Designing a Minibinder for a Fungal DUF7709 Protein

The surface this binder covers on its target, a fungal DUF7709 domain-containing protein, is mostly helical, with adjoining loops and a little strand. It mixes hydrophobic side chains with charged ones. The binder, 64 residues long, meets it with its second and third helices. All structures here are computed, and the effect of each mutation is inferred from prediction rather than measured.

Target sequence: MSSLASVNNKIAGGGQSFPEIALADGSKVQTGTVGALLHNIRQYDELSDDAVAEREQLEKDMELAIPTLVKVGFFDLFGSDEWLAGASKGRRFLGQKAKDMGV

Starting binder: SKRVEALKKESVDHGEEIIKENGPNVDLVLIGAIDILKKFRLSFDDKWEIIMYILDWAMEQANQ

Folding the sequences together gives this model.
């Protein structure tokens, strides 16, 4: 079972959870989430069709990142509808999930 | 493109300031790049190219 902290550890290269930071509007986000999401999209696109369990785990991890991505302005930069264009399976997955959540 | 390369440099320069003040935190660098890029009218693919470049750069800084 991956948590947001375990996904973030892949980016940091360490065994420590990332601290939270406060955004200008007073909300808090766990550091490491944005980098992990981008890494996971890249990894998702590299998976073979047979890597079912790995794909499911990446899907869970990417979905977990969405609330943090909203808080940091990620979907202000990248509109959710634009994610569905193109061939990247990871970008398409994220875009569809963000749309499903009303983002 | 000249615009994409200029924005990569601006994002790296800002990331260096962030690292100097906070240490090599990948997400702080990325959030800084997002804030910079939001100010410009760029295609999705140009923004994606810049953000993925900054990801790779920031991870390299964090591994040093």

Each round mutates the parent, the best binder so far, and is compared with it.

Round 1 combines V26A and F44W. Val26 of helix 2 grazes target Gly35, while Phe44 of helix 3 lies against target Phe78, Glu82, Trp83 and Arg91. As a result of the pair, predicted affinity falls sharply, and the parent stays. Trp44 keeps the same partners, but binder Asp45 loses its salt bridge to target Arg91. The larger ring may disturb its neighbors, though V26A could also contribute.

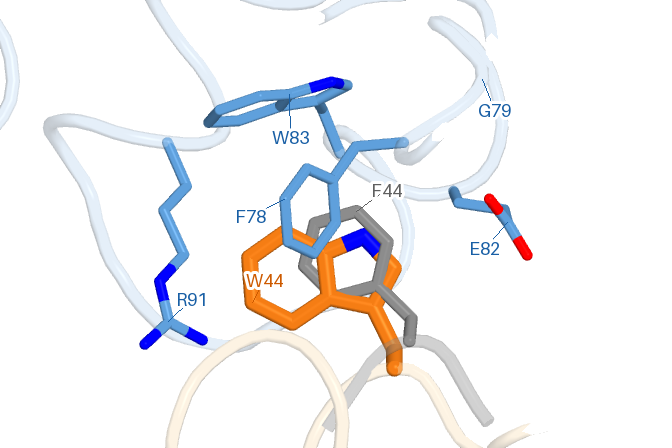
F44W near target Phe78, Trp83 and Arg91, with the old side chain gray, the new one orange and target residues blue. Only one of the repeated predictions is pictured each time, with dashes for its possible hydrogen bonds; a bond that most other predictions lack is treated as absent in the text.

Round 2 introduces N25E and D35K. Loop residue Asn25 touches target Thr31, and Asp35 of helix 2 has no lasting partner. The bottom line is improved predicted binding, and this becomes the parent. Glu25 only brushes Thr31 and Lys35 makes no consistent contact, so the contacts do not explain the gain.

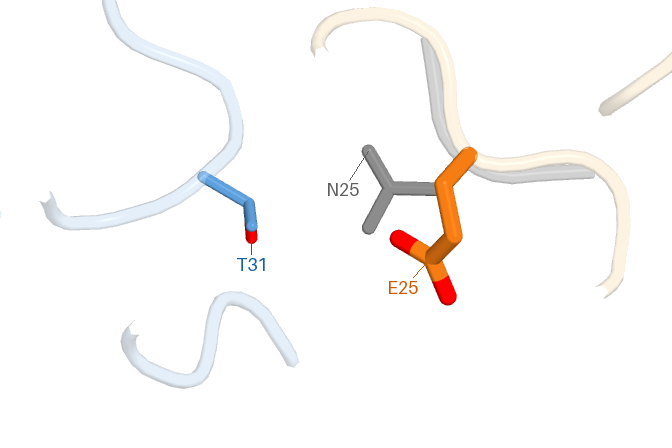
N25E beside target Thr31.

Round 3 makes R3K, K38L and F44R. Arg3 of helix 1 is off the interface, Lys38 pairs with target Asp76 and touches Leu77, and Phe44 has its original partners. The takeaway is that modelled binding improves, and all three mutations are carried forward. Binder Leu38 gives up the salt bridge but retains both neighbors. Arg44 meets target Glu82 and Ala85, and binder Lys47 gains a salt bridge to Glu82. Positive charge may suit this edge, but no mutation can be credited alone.

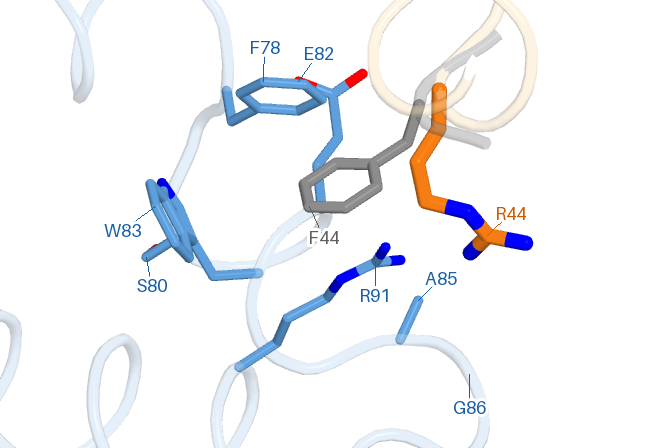
F44R among target Phe78, Glu82, Ala85 and Arg91.

Round 4 tests L55Y in helix 3, where the leucine touches target Leu38. For the binder carrying it, association is predicted to be more favorable, making it the new parent. Tyr55 reaches target Gly35 as well as Leu38. Glycine has no side chain, so a flat ring can plausibly settle against the helix there.

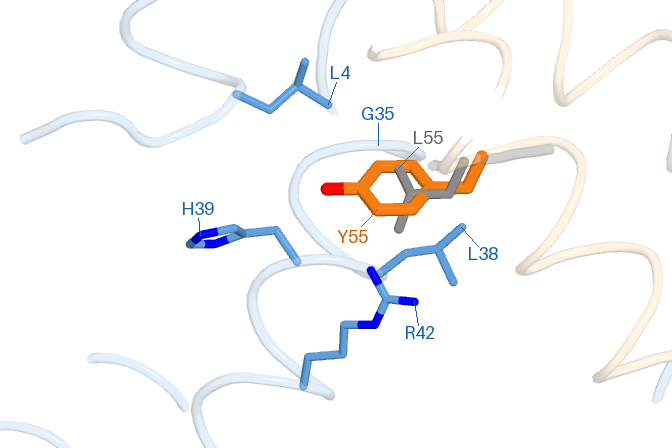
L55Y near target Gly35, Leu38 and His39.

Round 5 pairs R44H with W48F. Arg44 now contacts target Phe78 and Glu82 and hydrogen-bonds to the Ala85 backbone, though it lies near the like-charged Arg91. Trp48, in helix 3, spans target Leu38, Ile41, Phe78, Trp83 and Arg91. This variant is predicted to bind more weakly than the parent, and it is set aside. His44 hydrogen-bonds to Glu82 and Arg91, but Phe48 loses target Leu38 and Phe78. The smaller ring may underfill the site, although the two effects cannot be separated.

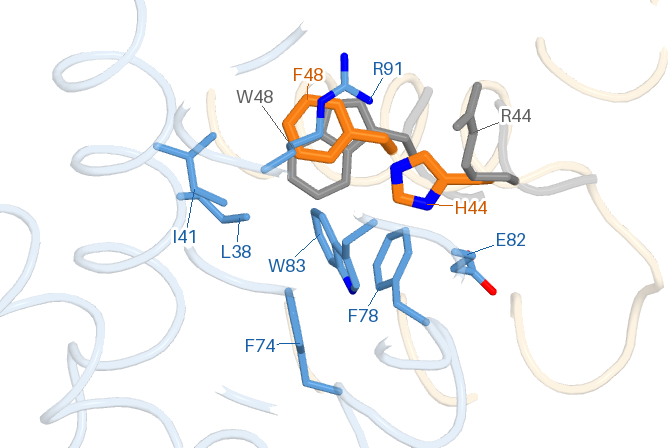
W48F and R44H with target Leu38, Phe78, Glu82, Trp83 and Arg91.

Round 6 makes D27A, L37F and Y55E. Asp27 of helix 2 hydrogen-bonds to the target backbone from Gly32 through Gly35, Leu37 touches target Leu77, and Tyr55 covers target Gly35 and Leu38. Predicted binding worsens greatly, and the parent is kept. The complex cannot be modelled reliably, so any explanation is tentative. Alanine cannot make the aspartate's hydrogen bonds, and glutamate would bring charge to a nonpolar patch.

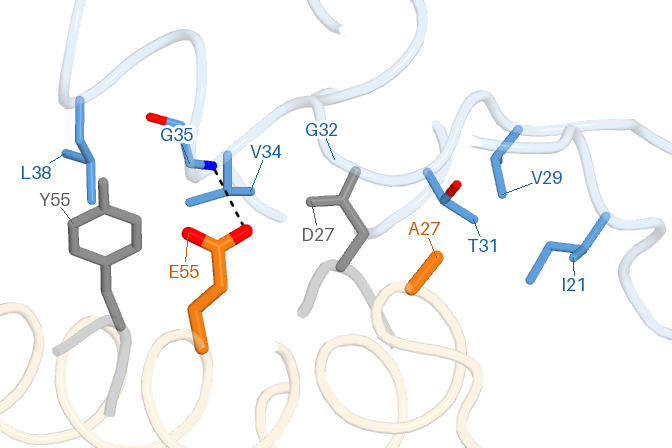
D27A and Y55E with target Gly32, Val34, Gly35 and Leu38.

Round 7 tries W48M alone, replacing the ring that spans five target residues. As a result, computed affinity decreases, and tryptophan stays. Met48 keeps target Phe78, Trp83 and Arg91 but loses target Leu38 and Ile41. Hydrophobicity alone seems insufficient without the breadth of the indole.

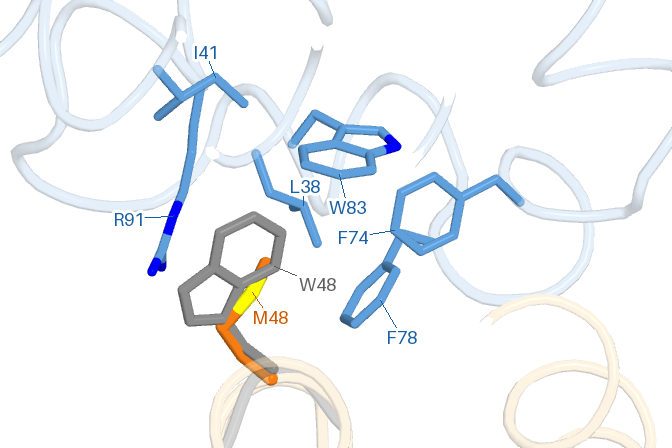
W48M among target Leu38, Ile41, Phe78 and Trp83.

Round 8 combines R44W, Y55T and D56N. Arg44 lies by target Glu82 and Ala85, Tyr55 covers target Gly35 and Leu38, and Asp56 forms a salt bridge with target Arg42. The bottom line is much poorer predicted binding, so none is adopted. The binder shifts position, Thr55 touches only target Val34, Asn56 loses the bridge, and Asp27 loses hydrogen bonds to target Gly32 and Thr33. Trp44 contacts target Phe78, Glu82, Trp83 and Arg91, which apparently cannot compensate.

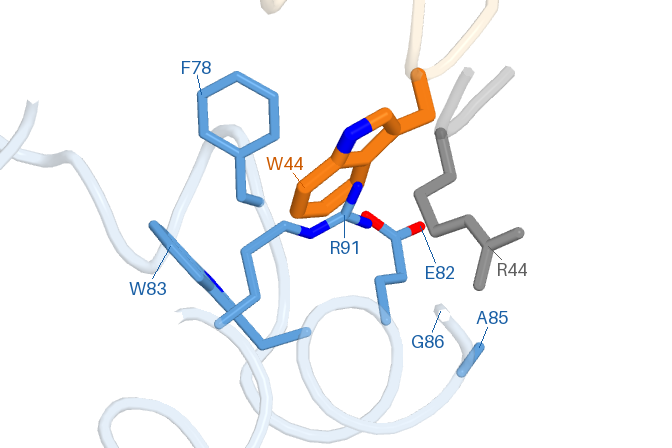
R44W near target Phe78, Glu82, Trp83 and Arg91.

Round 9 makes I31T in helix 2, where the isoleucine touches target Leu23 and Val72. The takeaway is that modelled binding holds steady, and the parent remains. Binder Thr31 keeps Val72, suggesting that the Leu23 contact matters little.

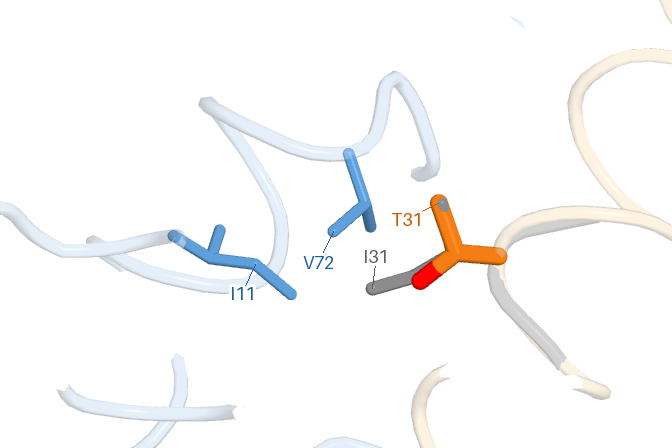
I31T near target Ile11 and Val72, with the old binder superimposed on the new pose.

Round 10 tests E16K at a helix 1 position with no regular target partner. For this binder, predicted association is on par with the parent, which is retained. Lys16 also makes no contact, probably explaining why the charge reversal is tolerated.

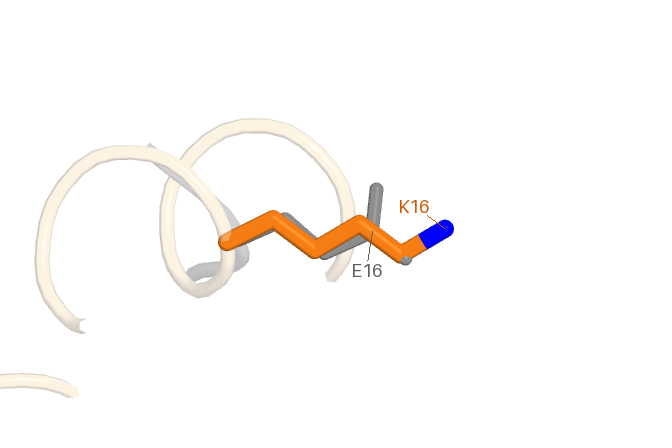
E16K, with no target residue close enough to draw.

Round 11 makes Y55F, altering the ring over target Gly35 and Leu38. The variant is expected to bind about as well as the parent, and tyrosine is kept. Phe55 holds both contacts and adds target His39. The benefit in round 4 thus appears to come from the ring rather than the hydroxyl.

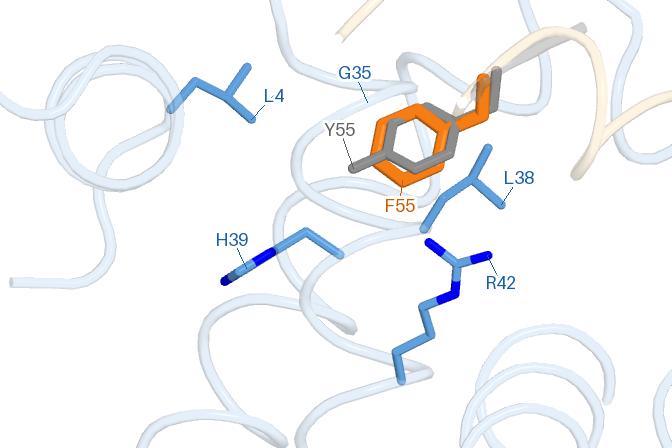
Y55F near target Gly35, Leu38 and His39.

Round 12 tries D27K, replacing the aspartate bonded to the target backbone at Gly32 through Gly35. Computed binding worsens, and the mutation is dropped. Lys27 touches target Thr31 and Gly32 but forms none of those bonds. A target helix begins here, where exposed amide groups and partial positive charge should favor a hydrogen-bond acceptor over lysine.

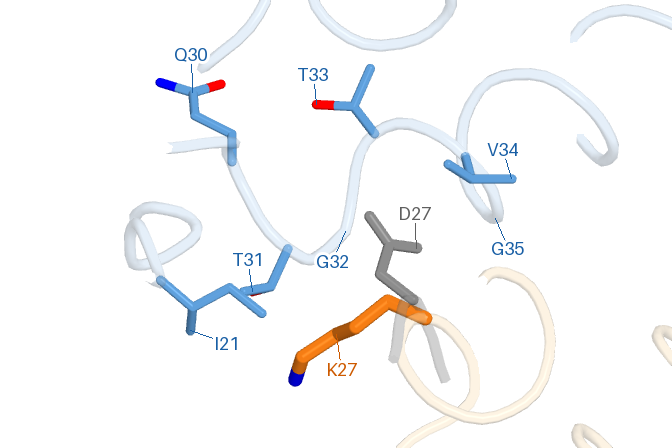
D27K beside target Thr31 through Gly35.

Round 13 makes L37Y in helix 2, where the leucine rests against target Leu77. As a result, predicted affinity decreases, and leucine stays. Tyr37 scarcely reaches Leu77, and binder Arg44 loses its hold on target Phe78 and Ala85. The longer ring probably fits this spot poorly.

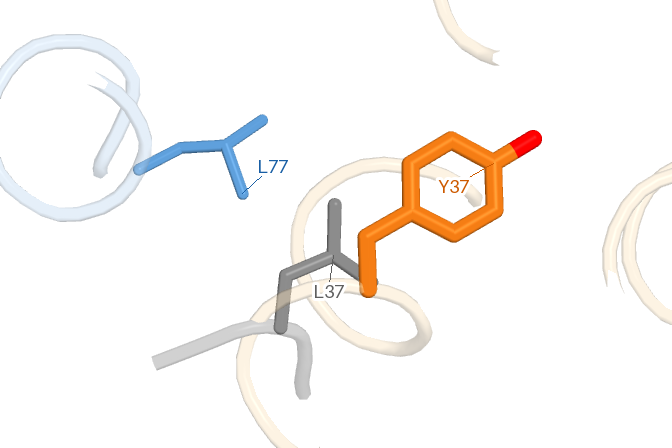
L37Y beside target Leu77.

Round 14 combines E25D, D27N and L38V. Glu25 has no stable partner, Asp27 caps the target helix, and binder Leu38 touches target Asp76 and Leu77. The bottom line is essentially unchanged predicted binding, and the parent stands. Asp25 skims target Thr31, Val38 keeps Leu77, and Asn27 retains hydrogen bonds to the target backbone at Gly32 and Gly35. A short neutral acceptor seems adequate, at least in this combination.

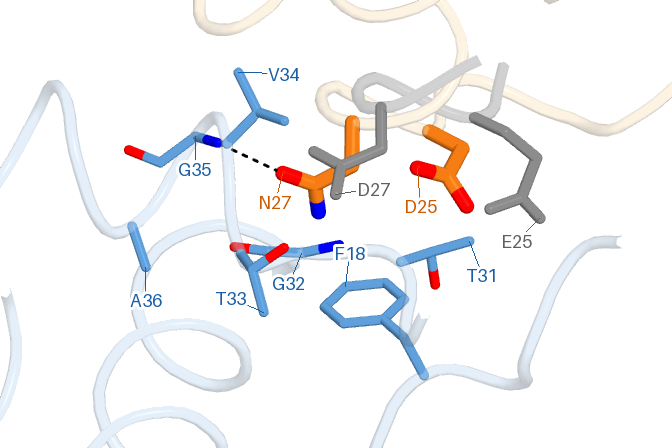
D27N and E25D near target Thr31 through Gly35.

Round 15 tests L28V in helix 2, where the leucine contacts target Ile21. The takeaway is that modelled binding holds, with no change of parent. Val28 still reaches Ile21, so a smaller hydrophobe appears sufficient.

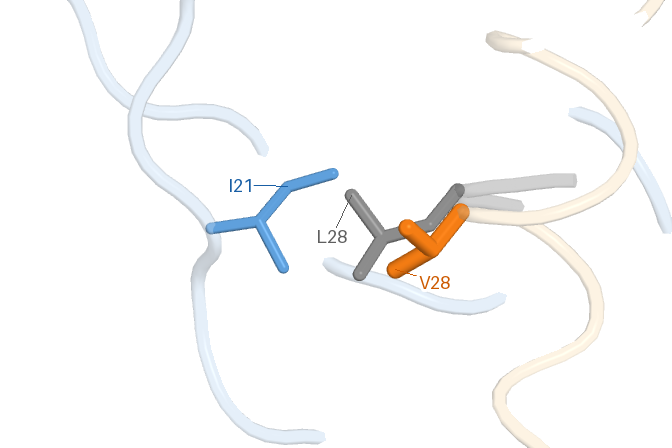
L28V beside target Ile21.

Round 16 pairs D27Q with W48Q, replacing the helix-capping aspartate and the ring spanning target Leu38, Ile41, Phe78, Trp83 and Arg91. For this binder, predicted association is strongly disfavored, and the parent is kept. Gln27 hydrogen-bonds to target Thr33, Val34 and Gly35 but loses Gly32. Gln48 retains only Phe78 and Arg91, hydrogen-bonding to the latter. Lost hydrophobic packing is a likely cause, given round 7, but the longer side chain at 27 may contribute.

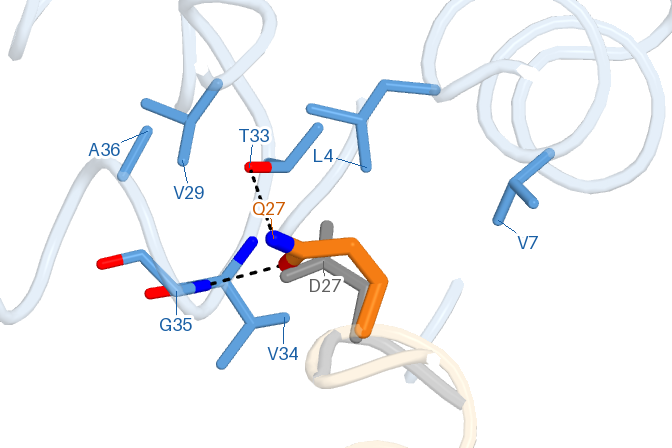
D27Q near target Thr33, Val34 and Gly35, with the old binder superimposed on the new pose.

The best design overall comes from round 4 and carries R3K, N25E, D35K, K38L, F44R and L55Y. Its interface is modelled with confidence, and it is predicted to bind far better than the starting binder.

Final binder: SKKVEALKKESVDHGEEIIKENGPEVDLVLIGAIKILLKFRLSRDDKWEIIMYIYDWAMEQANQ

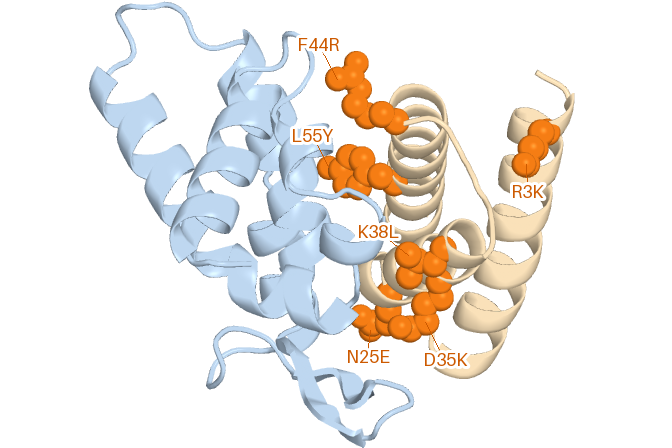
The final complex, with the target pale blue, the binder pale orange and side chains that differ from the start as orange spheres.

The predictions favor a binder with a short hydrogen-bond acceptor at 27, facing the target backbone at Gly32 through Gly35, tryptophan at 48 between target Leu38 and Phe78, and an aromatic ring at 55 over target Gly35. Leucine at 37 suits target Leu77, while binder positions 28 and 31 tolerate smaller side chains. The best model also has hydrophobic contacts from binder Leu30, Ile34 and Ile51, and salt bridges from binder Lys47 and Asp56 to target Glu82 and Arg42, though none is tested alone. The predictions argue against lysine at 27, tyrosine at 37 and smaller side chains at 48. Tryptophan at 44 and nonaromatic polar residues at 55 are also suspect, although they appear only alongside other mutations.